# Fitting a minibinder to the mixed surface of HuvX

A protein surface that mixes oily and charged side chains poses an awkward problem. Covering the oily groups is usually favorable, but covering a charge strips away its water, a cost that a well-placed partner has to repay. The site on the heme utilization protein HuvX considered here has both kinds of chemistry, spread over strands, loops and helices.

The HuvX target sequence: MTGTSETASPRPPLAERLARNADGILEQIAAEYGVSTLDVVRALPGEHRALVDGTRFADVMAAIGEWGAILFIVHTRHIVLECEGVLPPGTFGRGYYNIHGDSPIGGHIRAEGCKTIAFVSRPFMGRESRSVQFFSEDGEAMFKIFVRRDEARNLIADQVARFDALRGELSR

The starting minibinder, 68 residues long: MKLTRKQAVDRAAKHLNEQFLFQDYKEEKKEFDKAVKAFRKTGSKEAFQGIANFLKKYNALDLYPEFE

Co-folded model of the target and the binder:
């Protein structure tokens, strides 16, 4: 039912598209533009992201361990895994950052593979979201940690404050 | 704008259903599914506008310009 030679508008430049609307699935946007997920995060308006070198991995994980229960997400082209819990303390050994504790969250992370950490503040289905995302050298997320929501589905205010403080401290 | 209404709805559903995998968005999923079901049952312009209204309410309309 289209009557003109002008079909859908050509895809706008990535930064322009993200400045108009920072909502959506970052991985879907990356696939649409033929870029990495980290490229999408980098193209977000400055108020929506802060990037930190991956060498800060242990400092970031230790700080988040004090936030209370968070939402740990692995989101690849093959899985979306969600696990709510306190992020356990970690120890380095045998080439991994090893997280263990009284928590549903546990495992072994190749922390040396984390090249960029992103603090992402953006709408998700029209609701405020805050996440710390950990990117490997291929520009894809190894995992993500989301600020949790209360019963009214608002972000937990104490976790927002801690997120913003950590972002500010590490982005200096 | 160059997709049929059915194609536009199918594209939006395919993309948004990934956002609805996240448990915090169960109510949005329910609302969207109801609007899509109404359109798939009737094909009417009114039902199509219902989906557009959902997209506007949840900050997604400009991601799916085929809904105007």
């Amino acid at each position: 039912m289209t009557g003109t030679s002008e079909t859908a508008s050509p895809r706008p430049p990535l930064a322009e598209r993200l400045a108009r609307n920072a909502d959506g699935i970052l991985e879907q946007i990356a696939a649409e533009y033929g870029v990495s997920t980290l490229d999408v995060v980098r193209a977000l308006p400055g108020e929506h992201r802060a990037l930190v070198d991956g060498t800060r991995f242990a400092d970031v994980m230790a700080a988040i361990g004090e936030w209370g229960a968070i939402l740990f997400i692995v989101h690849t082209r093959h899985i979306v895994l969600e696990c709510e819990g306190v992020l356990p303390p970690g120890t380095f050994g045998r080439g991994y950052y090893n997280i263990h504790g009284d928590s549903p969250i546990g495992g072994h992370i190749r922390a040396e593979g984390c090249k960029t950490i992103a603090f992402v503040s953006r709408p998700f289905m029209g609701r405020e979201s805050r996440s710390v995302q950990f990117f490997s050298e291929d520009g894809e997320a190894m995992f993500k940690i989301f600020v949790r929501r209360d019963e009214a589905r608002n972000l937990i205010a104490d976790q927002v404050a801690r997120f913003d403080a950590l972002r500010g401290e590490l982005s200096r | 704008m160059k997709l049929t209404r059915k194609q536009a709805v199918d594209r939006a559903a395919k993309h948004l259903n990934e956002q609805f995998l996240f448990q915090d968005y169960k109510e949005e999923k329910k609302e969207f599914d109801k609007a899509v079901k109404a359109f798939r049952k009737t094909g009417s312009k009114e039902a199509f506008q219902g989906i557009a209204n959902f997209l506007k309410k949840y900050n997604a309309l400009d991601l799916y310009p085929e809904f105007e």

In each round, a script makes one or more edits to the best design so far, the incumbent, and the variant takes over only if it is predicted to bind better. However plausible they look, all structures and binding effects here are computed, not measured.

## Helix 1 and the loop that follows

Round 1 makes the edit Q19→F in the binder's first helix. The glutamine hydrogen-bonds to target D23 and rests against G24, I25, F124 and M125. Predicted engagement of the target intensifies, and this variant becomes the incumbent.

Phenylalanine gives up the hydrogen bond but keeps the other neighbors. They are largely nonpolar, so a broad aromatic ring probably suits them better than an amide does.

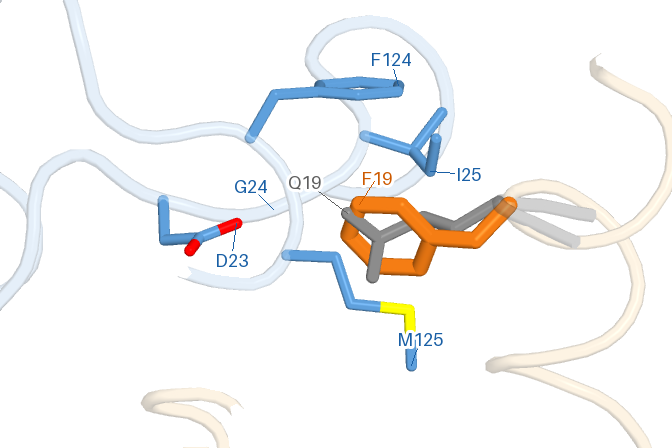
Q19→F beside target D23, G24, I25, F124 and M125, with the old side chain in gray, the new one in orange and target residues in blue. The close-ups each come from a single predicted structure, whose polar contacts are dashed; the text follows the consensus of the predictions, so the two can differ.

Round 2 tries Q23→E in the following loop, where the binder's glutamine hydrogen-bonds through its backbone to target E82. In silico, affinity is on par with the incumbent, which stays. Glutamate makes the same bond, plausibly because a backbone interaction asks little of the side chain.

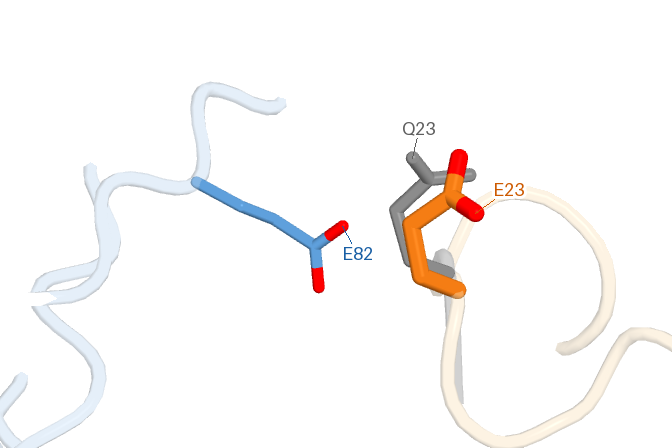
The binder's Q23→E edit next to target E82.

## The binder's ends and loops

Round 3 pairs M1→Q with L63→Y. Binder M1 lies against target T7, and binder L63 against target N21. Applied to the incumbent, the pair is predicted to be binding-neutral, and it is not kept.

The glutamine finds no lasting partner, while the tyrosine touches target R17 and N21 and hydrogen-bonds to the backbone of N21 and D23. A loss and a gain may cancel, or neither may matter much.

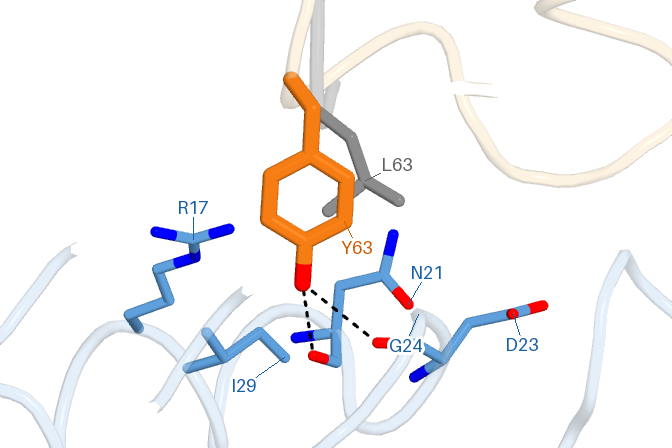
L63→Y with target R17, N21, D23, G24 and I29.

Round 4 introduces A60→L at a binder loop position whose alanine has no consistent contact with HuvX. The edit makes modelled binding stronger and is carried forward.

Leucine reaches target D23 and M125, and binder E28 now also leans on M125. The longer side chain likely fills empty space beside that methionine, shielding more of it from water.

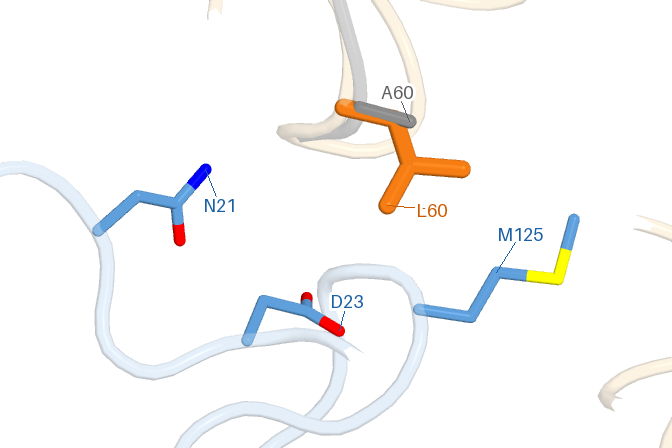
A60→L with target N21, D23 and M125.

Round 5 combines Q23→E with Y25→A. Binder Q23 touches target E82 and bonds to it through the backbone. Binder Y25 lies against target F124 and M125 and hydrogen-bonds to the F124 backbone. This variant is expected to bind far better, and both edits enter the incumbent.

Binder E23 keeps the glutamine's contacts, and A25 touches only target F124. Elsewhere, binder H15, F19 and F22 gain contacts with target E32, D23 and I25, respectively. Since Q23→E alone is neutral in round 2, Y25→A is the likelier cause, perhaps because removing a bulky ring lets its neighbors settle closer.

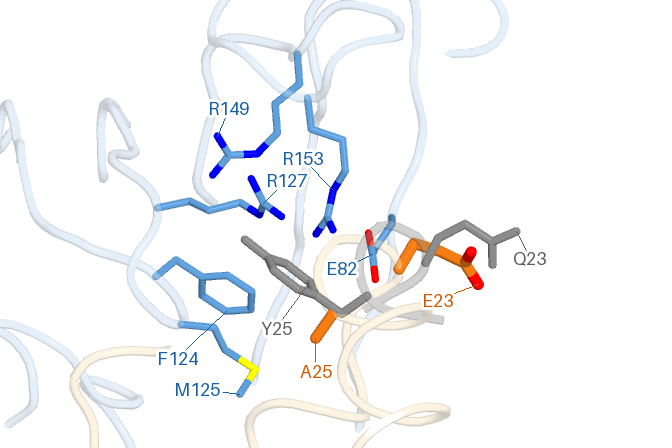
Y25→A and Q23→E with target E82, F124, M125, R127, R149 and R153.

## Helices 1 and 2 and the loop between them

Round 6 reverses a charge with E28→R in the binder's second helix. The glutamate forms salt bridges with target R127 and R153 and touches M125. In the prediction, the edit seems to hurt binding, so E28 stays.

Arginine still touches target M125 and adds a hydrogen bond to its backbone, but it puts a positive charge near R127. Trading attraction for repulsion probably outweighs the new bond.

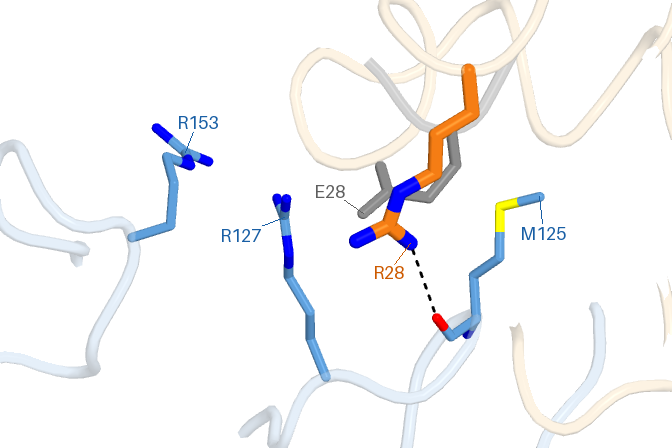
E28→R with target M125, R127 and R153.

Round 7 tests E18→L in helix 1, where the binder's glutamate rests on target I25 and Q28. Computed engagement is essentially unchanged, and the incumbent stands. Leucine rests on the same residues, which suggests that this contact does not depend on a charge.

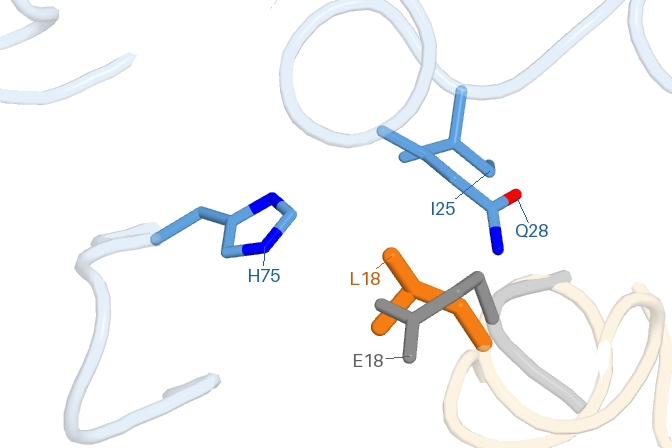
E18→L with target I25 and Q28.

Round 8 brings F22→Q together with E28→D. Binder F22 nestles among target I25, I73, H75, V80 and F124, while E28 touches target M125 and pairs with R127 and R153. Predicted affinity falls far below the incumbent's, and both edits are dropped.

Glutamine only grazes target I25, E82 and F124, the shorter aspartate holds no lasting contact, and the binder shifts on the surface. Lost nonpolar packing and lost salt bridges could each contribute, and this round cannot separate them.

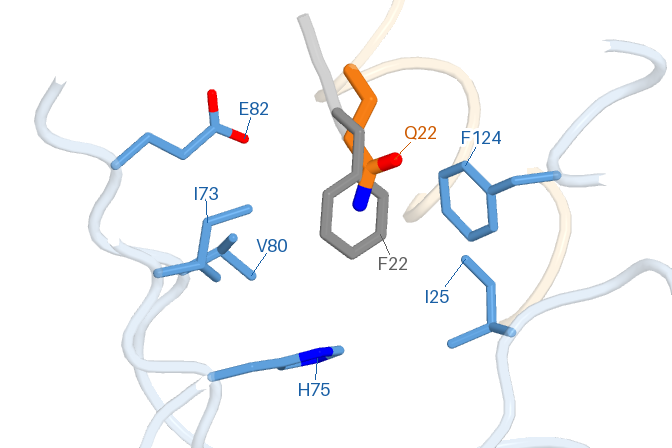
F22→Q with target I25, I73, H75, V80, E82 and F124.

Round 9 makes the edit E27→A in helix 2, at a glutamate that only brushes target R153. Applied to the incumbent, it is predicted to disfavor binding and is set aside.

Alanine brushes the same arginine, so the direct contacts do not explain the result. One possibility is that the negative charge helps from a distance, near several target arginines.

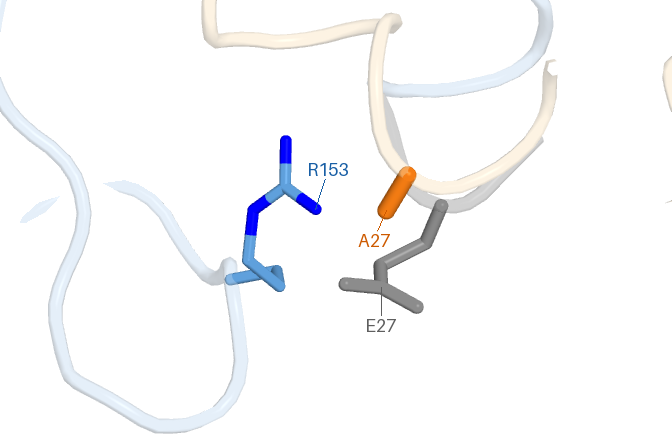
E27→A near target R153.

Round 10 tries F19→A, replacing the binder ring that lies against target D23, G24, I25, F124 and M125. The edit makes computed binding far weaker, and F19 remains. Alanine reaches only target I25 and F124, so a methyl group is presumably too small to cover this patch.

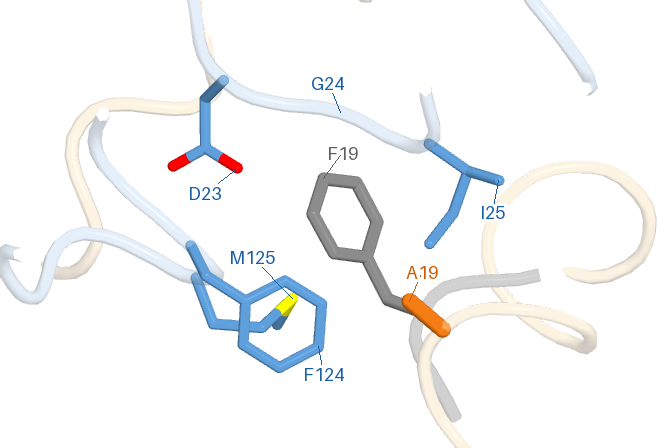
F19→A with target D23, G24, I25, F124 and M125.

Round 11 joins E23→Y and D24→N. Binder E23 touches target E82 and bonds to it through the backbone. Binder D24 lies against target F124 and R149, forms salt bridges with R149 and R153, and makes a backbone hydrogen bond to R153. The variant is expected to bind far worse and is discarded.

The binder changes position, with the tyrosine meeting target I73, F124 and F146 and hydrogen-bonding to H75. Both backbone bonds survive, but neutral asparagine cannot form the salt bridges. The missing charge, the intruding ring or both may be responsible.

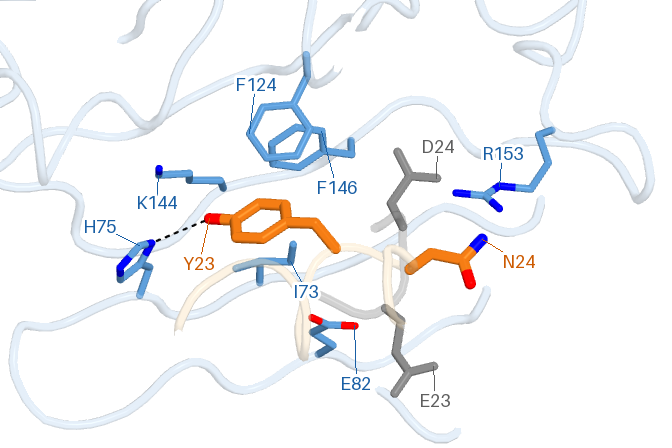
E23→Y and D24→N with target I73, H75, E82, F124, K144, F146 and R153.

Round 12 applies E18→D and E27→W. Binder E18 rests on target I25 and Q28, and E27 just grazes target R153. Together the edits seem to hurt modelled binding, and neither is kept.

Aspartate retains both neighbors and adds a hydrogen bond to target Q28, while tryptophan hardly reaches R153. Binder D24 also loses its salt bridge to that arginine. Weaker charge pairing would fit round 9, though neither edit is isolated here.

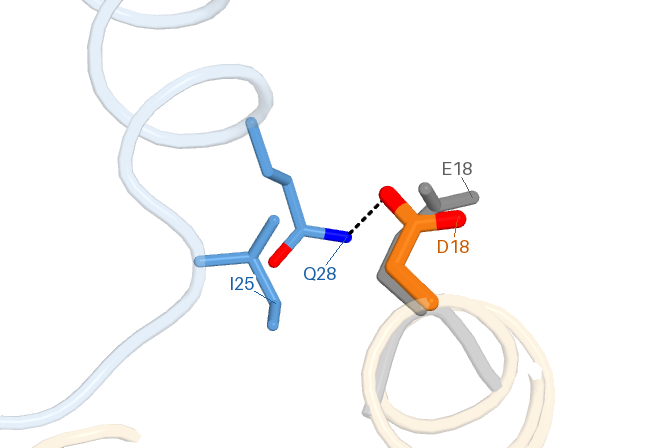
E18→D with target I25 and Q28.

Round 13 makes the edit R11→K in helix 1, where the binder's arginine has only a glancing contact with target T2. Predicted engagement stays about the same, so the incumbent is retained. Lysine has no regular partner, but it preserves the charge, and there is probably little contact to lose.

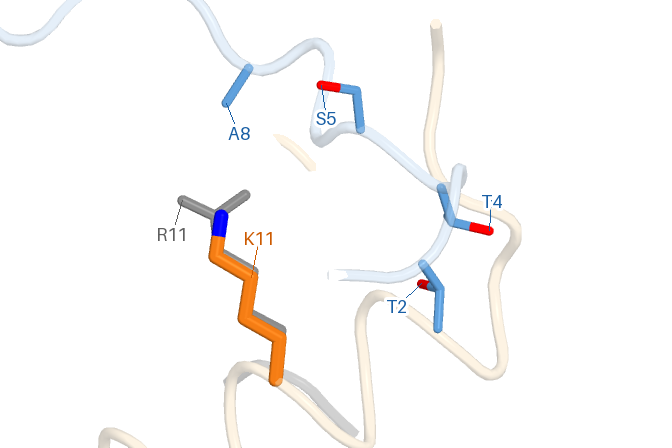
The binder's R11→K edit with target T2, T4, S5 and A8.

Round 14 couples F22→L with E27→K. The binder's ring contacts target I25, I73, H75, V80 and F124, and its glutamate skims target R153. In silico, affinity declines sharply, and the pair is rejected.

Leucine keeps target I25, V80 and F124 but misses I73 and H75, lysine makes no stable contact, and the binder moves. Leucine may underfill the space, and a positive charge may be unwelcome near the target's arginines. Their shares of the loss are unknown.

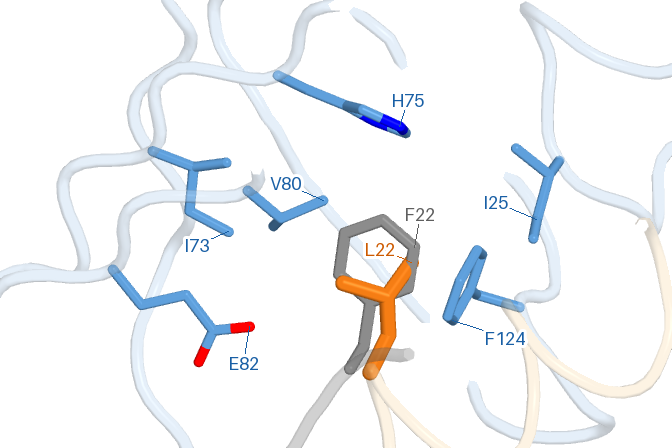
F22→L with target I25, I73, H75, V80, E82 and F124.

Round 15 tests F19→M, again at the ring that covers target D23, G24, I25, F124 and M125. The edit makes predicted binding far weaker and is not adopted.

Methionine keeps all of those neighbors except D23, while binder H15 loses its hydrogen bond to target E32. The local change looks small for so large an effect. A flexible chain is probably a poor substitute for a flat, rigid ring here, even though both are hydrophobic.

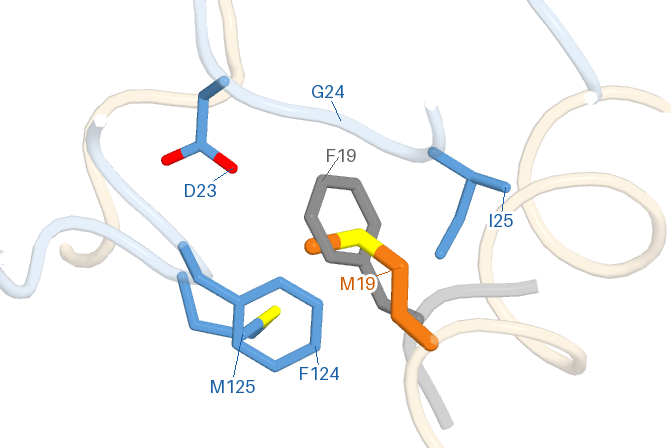
F19→M with target D23, G24, I25, F124 and M125.

## Around target N21 and E82

Round 16 combines K14→I with L63→Y. Binder K14, in helix 1, has no persistent contact with HuvX, and L63 touches target N21. The variant is predicted to bind far worse, leaving the incumbent in place.

The binder sits differently, with isoleucine grazing target Q28. Tyrosine lies against target R17, I29 and Y33 and makes a backbone hydrogen bond to target R11, while binder H15 loses its bonds to target Q28 and E32. The repositioning may be the cost. L63→Y is tolerated in round 3, but in a different setting, so K14→I cannot be blamed alone.

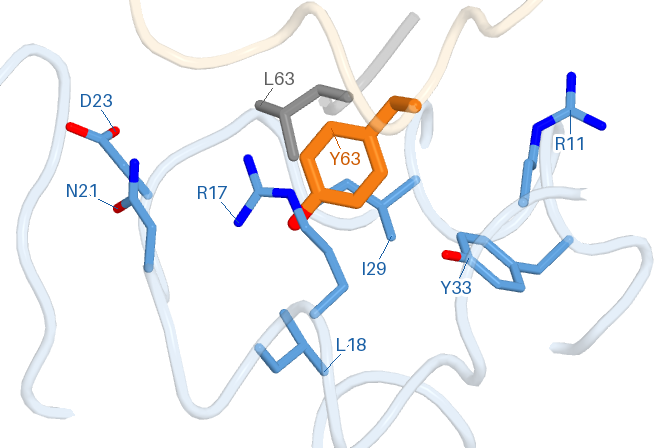
L63→Y, with the old binder laid onto the new pose, beside target R11, R17, L18, N21, D23, I29 and Y33.

Round 17 reverses a loop charge with E23→K. The binder's glutamate touches target E82 and hydrogen-bonds to it through the backbone. The edit seems not to matter for computed binding, and E23 stays. Lysine preserves both interactions but forms no salt bridge with that acid, suggesting that charge counts for little here.

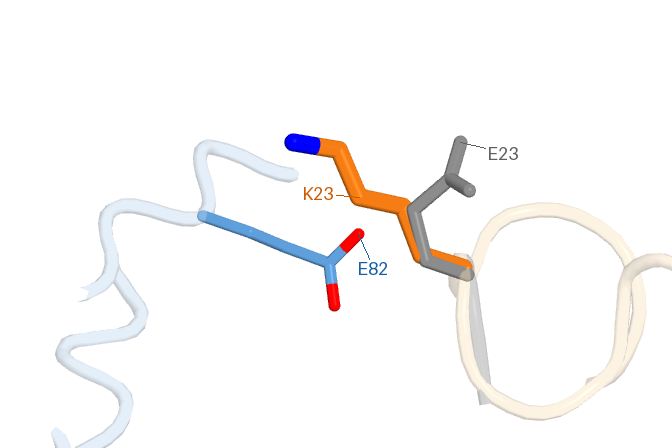
E23→K next to target E82.

Round 18 tries E23→M, replacing the same glutamate that rests on target E82 and bonds to it by the backbone. Modelled engagement is about level, and the incumbent holds. Methionine repeats both contacts, as expected if the main chain does most of the work.

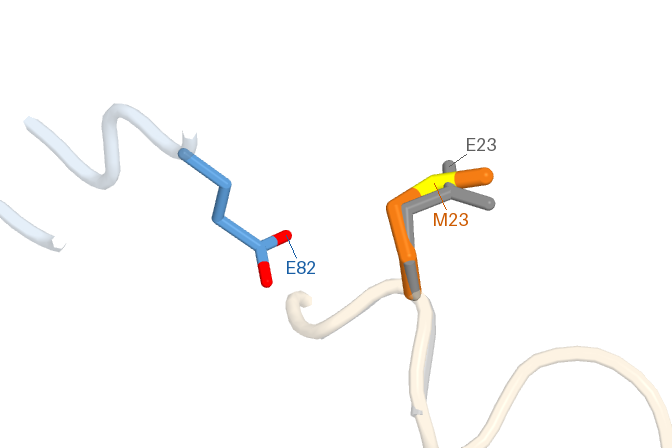
E23→M next to target E82.

## The whole interface

The best design is the one from round 5, carrying Q19→F, Q23→E, Y25→A and A60→L. It is predicted to bind far better than the starting design, and its interface is modelled with confidence.

Its sequence: MKLTRKQAVDRAAKHLNEFFLFEDAKEEKKEFDKAVKAFRKTGSKEAFQGIANFLKKYNLLDLYPEFE

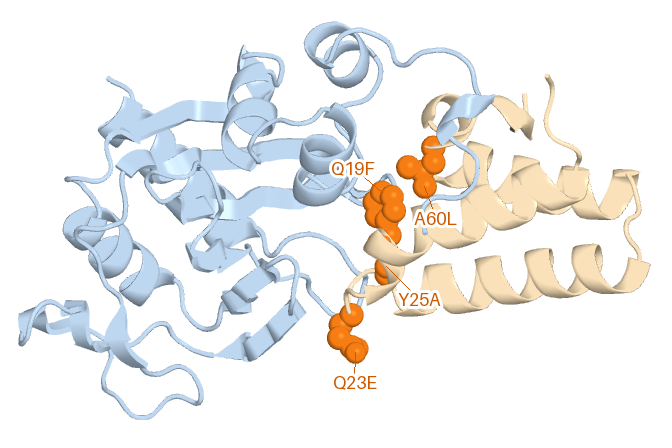
The final complex, with HuvX in pale blue, the binder in pale orange and the side chains that differ from the start as orange spheres.

The predictions favor an aromatic center. Binder position 19 wants phenylalanine over target G24, I25, F124 and M125, where glutamine, alanine and methionine all fall short. Binder F22 extends that packing to the target's strands at I73, H75 and V80 and looks worth keeping, although its replacements are only tested alongside other edits. Leucine at binder position 60 adds cover for target M125, and a small residue at 25 appears to leave room for a closer fit.

Beside this center, the predictions favor acids. Binder D24 and E28 together pair with target R127, R149 and R153, and binder E27 seems to help despite little direct contact. Single edits support E27 and E28, while the case for D24 rests on its contacts and a double edit.

There is more freedom elsewhere: binder position 11 accepts lysine, 18 accepts leucine, and 23 accepts glutamine, glutamate, lysine or methionine, though tyrosine there is suspect. The designs predicted to suit HuvX avoid replacing the central rings, removing or reversing the negative charges near its arginines, and making new contacts at the price of moving the whole binder.